Designing a minibinder for a Streptomyces N-acetyltransferase domain-containing protein

Target, an N-acetyltransferase domain-containing protein from Streptomyces (possibly one domain of it): MTAMQTRHARPDDAAAVAGVHVRSWQVAFSGLVPQHYLDAMTPSREEPAWKTRIAAARWPALGVLVAETEAGIVGFAGFGPSEGIPAIAETGTLYAEPEVWGTGIGKQLMLATMATLERADYTQASNC

Starting minibinder: SPEILSIEERKKIKEVAKELVEKIKNAKSLKEAKRLLKEAIEKLDDKEFDYLINFMSFVITYSN

Every structure and outcome described here was predicted by computation, and none was measured.

1. I41T/D50L/S57A. In the starting design, Ile41 of helix 2 lay against target Lys107 and Leu111. In helix 3, Asp50 touched target Trp101 and hydrogen-bonded to the backbone of Gly102 and Gly106, while Ser57 bonded to the backbone of target Leu94. Relative to the start, the variant was predicted to bind far worse. No reliable pose emerged. Removing polar groups that paired with the target backbone may have been costly, though no change was isolated.

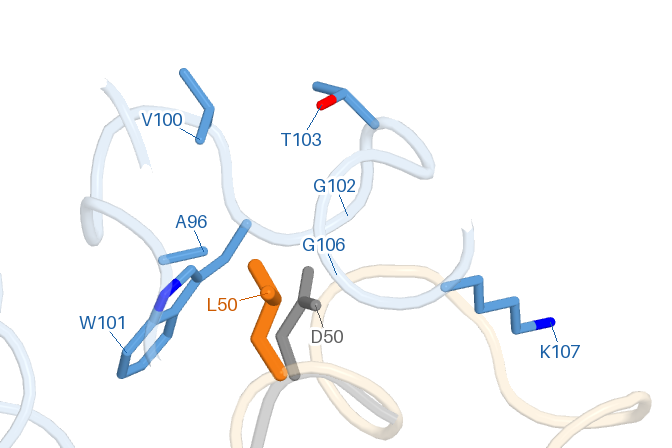
D50L, overlaid on the earlier pose near target Trp101, Gly102 and Gly106, with the old side chain gray, the new one orange and target residues blue. Here and below, any dashes link polar atoms that lie close in one sampled model; the discussion ignores those that don't recur across predictions.

2. K47L/I60M. Both positions were in helix 3, where Lys47 only grazed target Gly102 and Ile60 grazed target Glu90 and Gly92. The model expected binding to rise. Leu47 settled against target Trp101, Met60 reached target Ala89, and binder Ile7 picked up target Gly31 and Leu32. Added nonpolar contact, such as leucine against the indole ring, probably helped. Both changes were carried forward.

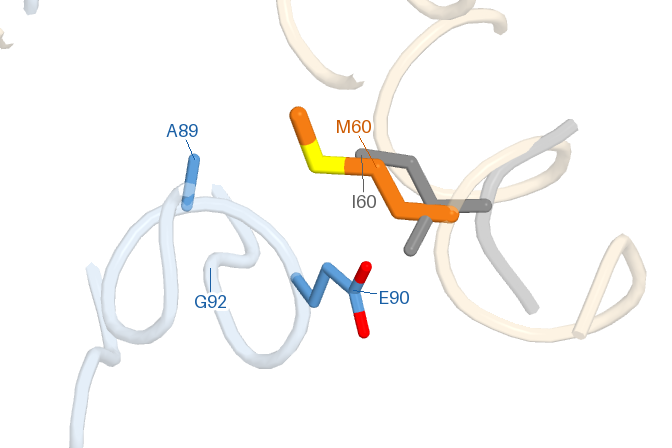
I60M beside target Ala89, Glu90 and Gly92.

3. L37K/I41L. In helix 2, Leu37 rested on target Met110 and Met114, and Ile41 on target Lys107 and Leu111. This made for a binder predicted to be about equal to the best design so far, and it was not adopted. Lys37 kept the methionine contacts, presumably through its aliphatic stem. Leu41 kept the old contacts and added target Met110, suggesting that this patch accepted more than one side-chain shape.

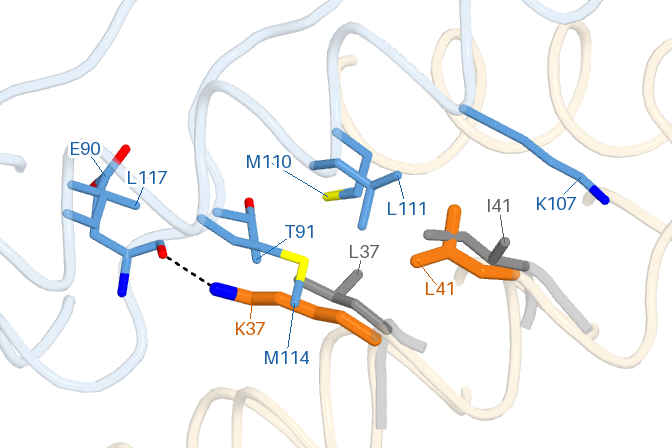
L37K/I41L against target Lys107, Met110, Leu111 and Met114.

4. I4Q/F55N. Ile4, in the binder's opening loop, hardly reached target Val27, whereas Phe55 of helix 3 lay against target Phe29 and Leu32. The changes sharply reduced predicted binding. The model could not place the binder with confidence. The loss of Phe55 seemed the likelier cause, since a small polar amide is a poor substitute for a ring on a hydrophobic surface.

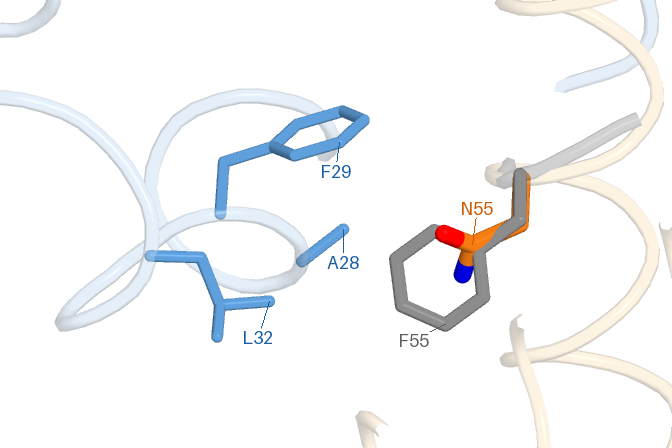
F55N near target Ala28, Phe29 and Leu32.

5. I4K/D45V/N54D. The binder's loop residues Ile4 and Asp45 had only glancing contact with target Val27 and Lys107, respectively. Asn54 of helix 3 hydrogen-bonded to target Ser24 and touched Ala28 and Tyr95. For this variant, the computed strength of binding shrank greatly. Again there was no dependable pose. Asp54 may have put a charge in a largely nonpolar site, where shedding water would be expensive.

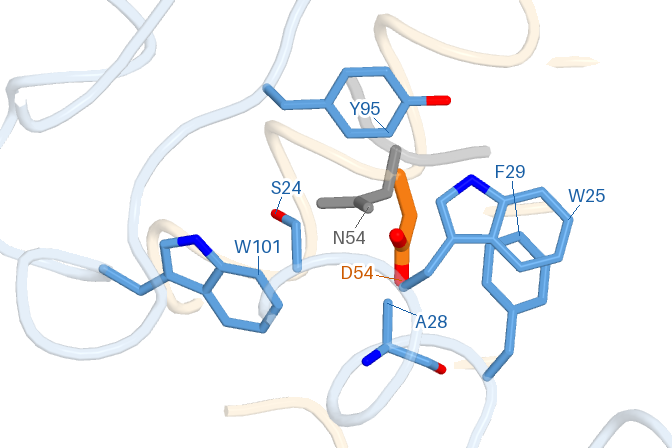
N54D, overlaid on the earlier pose among target Ser24, Ala28, Tyr95 and Trp101.

6. F49L/T61I. In helix 3, Phe49 covered target Gly106, Lys107 and Met110, and Thr61 brushed target Thr93. This pair was predicted to worsen binding considerably. Ile61 made firmer contact with target Thr93, but Leu49 retained only target Lys107, and the backbones of binder Ile41 and Leu44 lost their hydrogen bonds to that lysine. The broad ring probably filled this site and supported its neighbors in a way leucine could not.

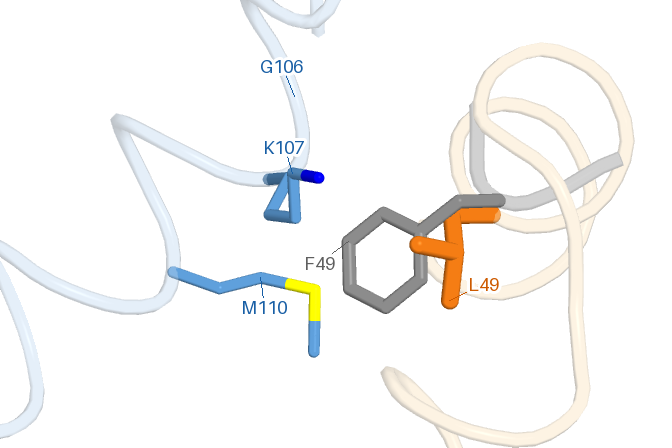
F49L over target Gly106, Lys107 and Met110.

7. R10L/K25Y. In helix 1, Arg10 hydrogen-bonded to the backbone of target Val27, Ala28 and Ser30, while Lys25 skimmed target Ile85 and Glu90. Against the best design so far, the prediction came out far worse. Neither new residue made more than marginal contact, and binder Ile7 and Lys11 lost hold of target Leu32. Arginine likely anchored helix 1 by donating hydrogen bonds to backbone carbonyls, which a leucine side chain cannot do.

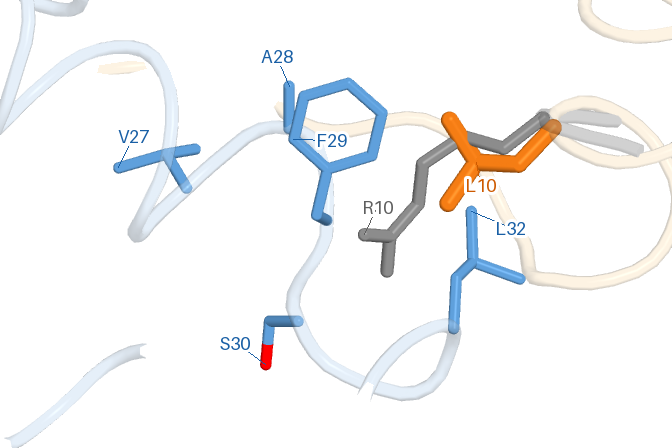
R10L near target Val27, Ala28, Ser30 and Leu32.

8. L44I/D50Q. Leu44, in the loop before helix 3, bonded to target Lys107 through its backbone, and Asp50 bonded to the backbone of target Gly102 and Gly106. The model expected binding to fall steeply. Ile44 kept its bond, while Gln50 still touched target Trp101 but lost the bonds to the glycines. As trial 1 also suggested, this loop seemed to need a short carboxylate, a group well suited to accepting hydrogen bonds from backbone amides.

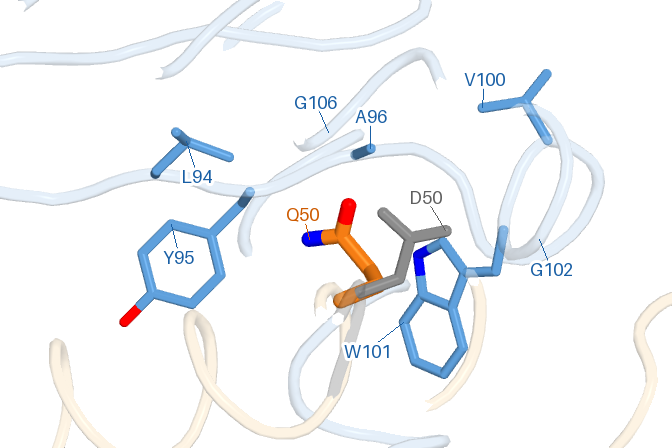
D50Q beside target Trp101, Gly102 and Gly106.

9. K34I/N54V/F55Y. Lys34 of helix 2 touched target Met114 and formed a salt bridge with Glu118. Asn54 bonded to target Ser24, and Phe55 lay on target Phe29 and Leu32. Together the changes made for a better predicted binder. Ile34 stayed against target Met114 and Glu118 without the salt bridge. Val54 gave up the bond to target Ser24 but added Trp101 to its contacts with Ala28 and Tyr95. Tyr55 kept the ring's contacts and gained a hydrogen bond to the backbone of target Ala28. Better nonpolar fit and the new bond plausibly outweighed the losses, though the credit could not be divided. All three changes were carried forward.

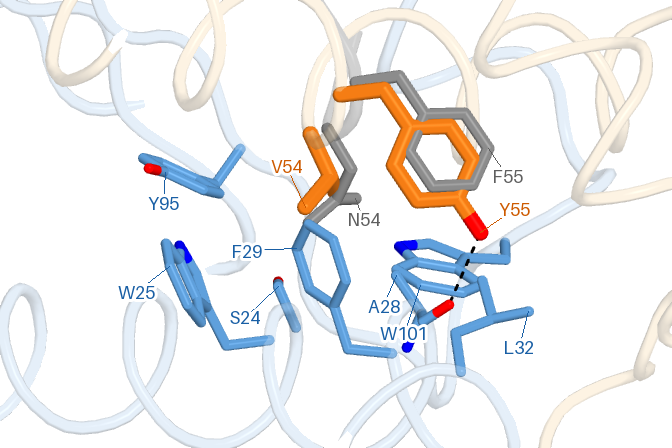
N54V/F55Y among target Ala28, Phe29, Leu32, Tyr95 and Trp101.

10. R10L/L30R/Y55D. Arg10 and Tyr55 both bonded to the target backbone around Ala28, and Leu30 of helix 2 rested on target Leu117, Glu118 and Asp121. In this binder, the changes greatly reduced modelled binding. The pose shifted, and neither Leu10 nor Asp55 held a steady contact. Arg30 formed salt bridges with target Glu90 and Asp121, but these apparently could not make up for losing the grip around target Ala28 and Leu32.

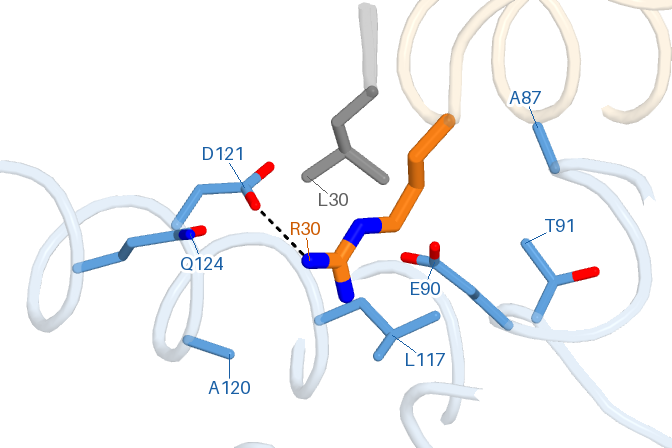
L30R near target Glu90, Leu117 and Asp121.

11. V54W/Y55L. Val54 sat among target Ala28, Tyr95 and Trp101, and Tyr55 covered target Ala28, Phe29 and Leu32. The predicted strength of binding dropped sharply. Trp54 spread onto target Ser24, Trp25 and Phe29, but Leu55 had no lasting contact and binder Ile7 left target Gly31 and Leu32. The bulky indole may have displaced its neighbors, or leucine may have been too short to replace the ring.

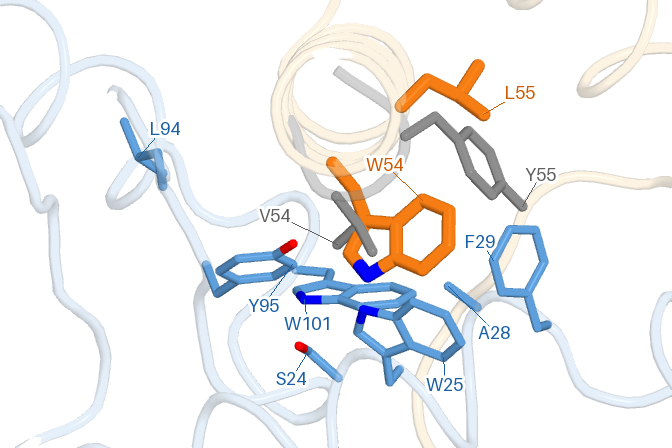
V54W/Y55L near target Ser24, Trp25, Ala28, Phe29 and Tyr95.

12. I24M/L37V/L44F. Ile24 of helix 1 grazed target Ile85, Leu37 touched target Met110 and Met114, and Leu44 bonded to target Lys107. The set was predicted to leave binding much as it was, and it was not kept. Met24 remained peripheral, Val37 retained only target Met110, and Phe44 preserved the bond to target Lys107. That bond came from the binder's backbone, which probably explained the tolerance for a different side chain.

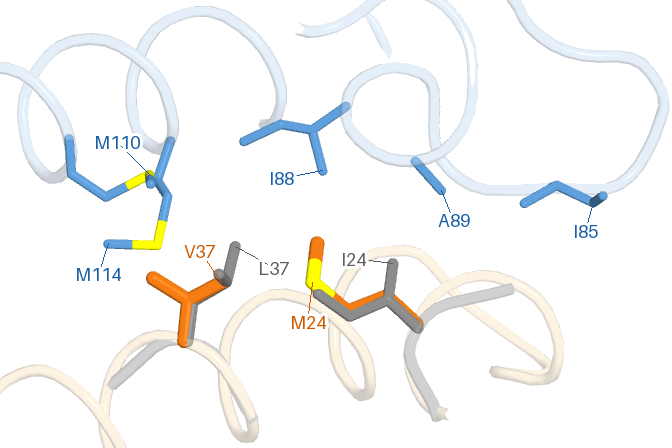
L37V/I24M near target Ile85, Ile88, Met110 and Met114.

13. Y51E/Y55K. In helix 3, Tyr51 lay against target Ala28 and Trp101, and Tyr55 against target Ala28, Phe29 and Leu32. Compared with the best design so far, the variant was computed to be far worse. The binder moved, Glu51 had no stable contact, and Lys55 only brushed its site. Flexible, charged side chains were presumably a poor match for the nonpolar surface that the rings had covered.

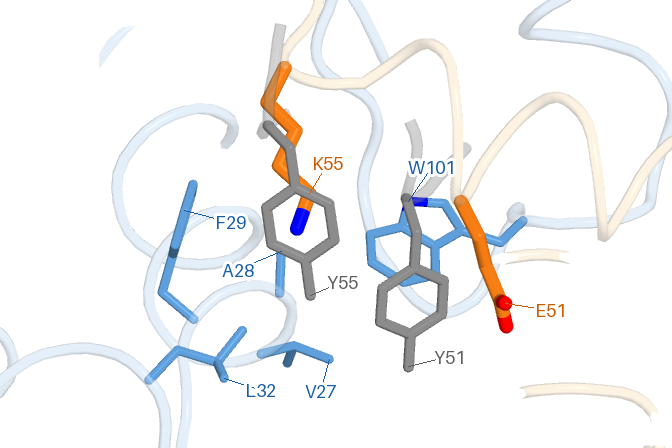
Y51E/Y55K near target Ala28, Phe29, Leu32 and Trp101.

14. S29P/Y55W. Ser29, in the loop before helix 2, made no steady target contact, while Tyr55 bonded to the backbone of target Ala28. The model expected binding to fall. Pro29 also stayed clear of the target. Trp55 kept target Phe29 and Leu32 but lost Ala28, and binder Val54 lost target Trp101. The larger ring probably fitted less well, although an effect of proline on the loop could not be excluded.

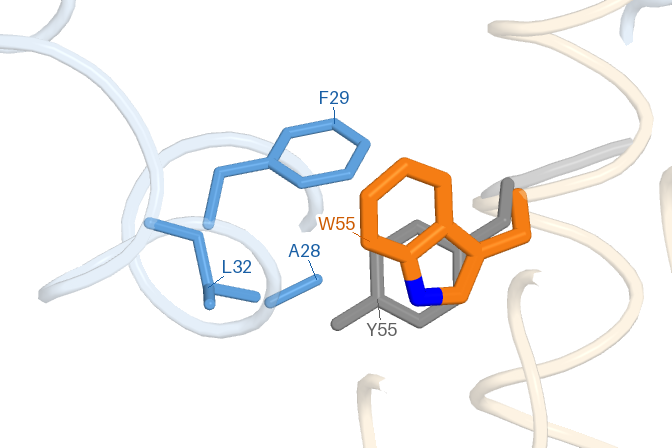
Y55W beside target Ala28, Phe29 and Leu32.

15. I24M/I53L/Y55E. Ile24 was at the fringe near target Ile85, Ile53 of helix 3 rested on target Leu94 and Tyr95, and Tyr55 spanned target Ala28, Phe29 and Leu32. The result was a worse predicted binder. Met24 stayed marginal, Leu53 traded target Tyr95 for Gly106, and Glu55 touched only target Phe29. Binder Ser57 switched its hydrogen bonding from target Leu94 to Gly92 and Tyr95. Losing the tyrosine ring was again a likely contributor.

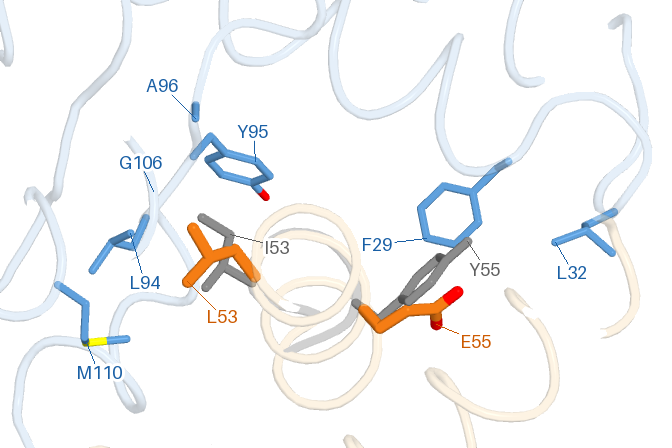
I53L/Y55E near target Phe29, Leu94, Tyr95 and Gly106.

16. I24Q/D46A/F49Y. Ile24 grazed target Ile85. Asp46 of helix 3 bonded to the backbone of target Gly104 and formed a salt bridge with Lys107, while Phe49 covered target Gly106, Lys107 and Met110. These changes reduced predicted binding. Gln24 remained peripheral and Tyr49 kept the ring's contacts, but Ala46 touched only target Gly102. The missing carboxylate was the most plausible explanation.

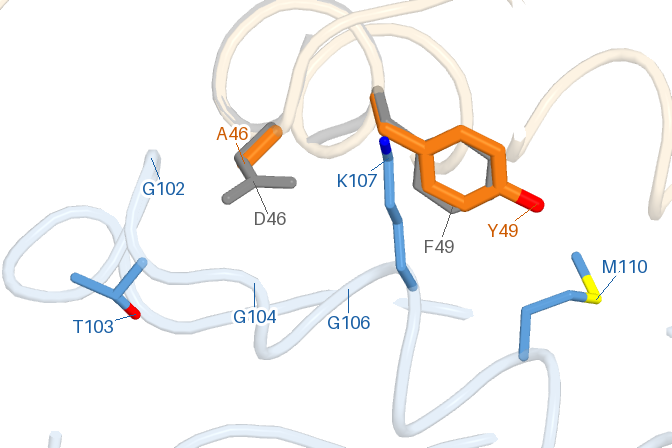
D46A/F49Y near target Gly102, Gly104, Lys107 and Met110.

17. R10S/I24Q. Arg10 bonded to the backbone of target Val27, Ala28 and Ser30, and Ile24 lay lightly on target Ile85. For this variant, the expected strength of binding shrank markedly. Neither Ser10 nor Gln24 made steady contact. Serine can donate a hydrogen bond but was probably too short to reach, so polarity alone did not appear to replace arginine.

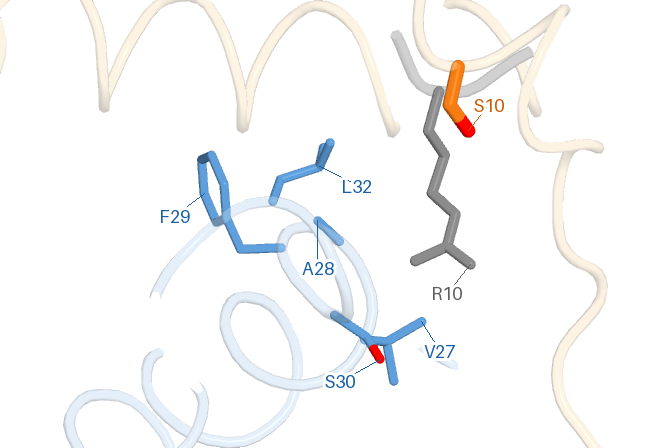
R10S near target Val27, Ala28 and Ser30.

The best design overall came from trial 9 and carried K34I/K47L/N54V/F55Y/I60M. It was predicted to bind better than the start, with a confidently modelled interface.

Final minibinder: SPEILSIEERKKIKEVAKELVEKIKNAKSLKEAIRLLKEAIEKLDDLEFDYLIVYMSFVMTYSN

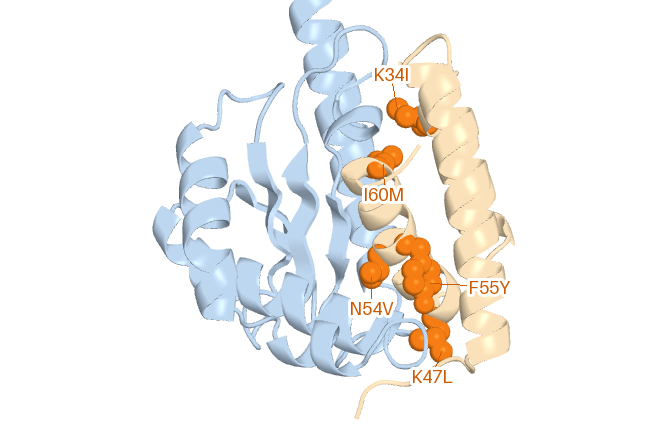
The final complex, with the target pale blue, the binder pale orange and side chains that differ from the start shown as orange spheres.

Changes always came in groups, so the preferences at individual positions were inferred. The predictions favored an interface carried by helix 3, combining nonpolar contact with well-placed polar groups. Binder Asp46 and Asp50 supplied short carboxylates for the target's backbone from Gly102 to Gly106, with Asp46 also pairing with target Lys107. Binder position 49 suited an aromatic ring over target Met110. Around target Ala28, Phe29, Leu32, Tyr95 and Trp101, the favored binder residues were leucine at 47, tyrosine at 51, a compact valine at 54 and tyrosine at 55, where phenylalanine also held the site. Binder Ile53 and Ser57 met the target strand at Leu94, and Phe58 and Tyr62, which were never varied, covered target Trp25.

On the flanks, the predictions favored the long reach of binder Arg10 to the target backbone at Val27, Ala28 and Ser30, and aliphatic contact from binder positions 34, 37 and 41 along the target helix from Lys107 to Glu118. Binder positions 24, 37 and 44 appeared the most forgiving. The predictions argued against replacing the binder's Arg10, Asp46 or Asp50, removing its rings at 49, 51 or 55, enlarging 54 or 55 to tryptophan, or putting charges at 51, 54 or 55.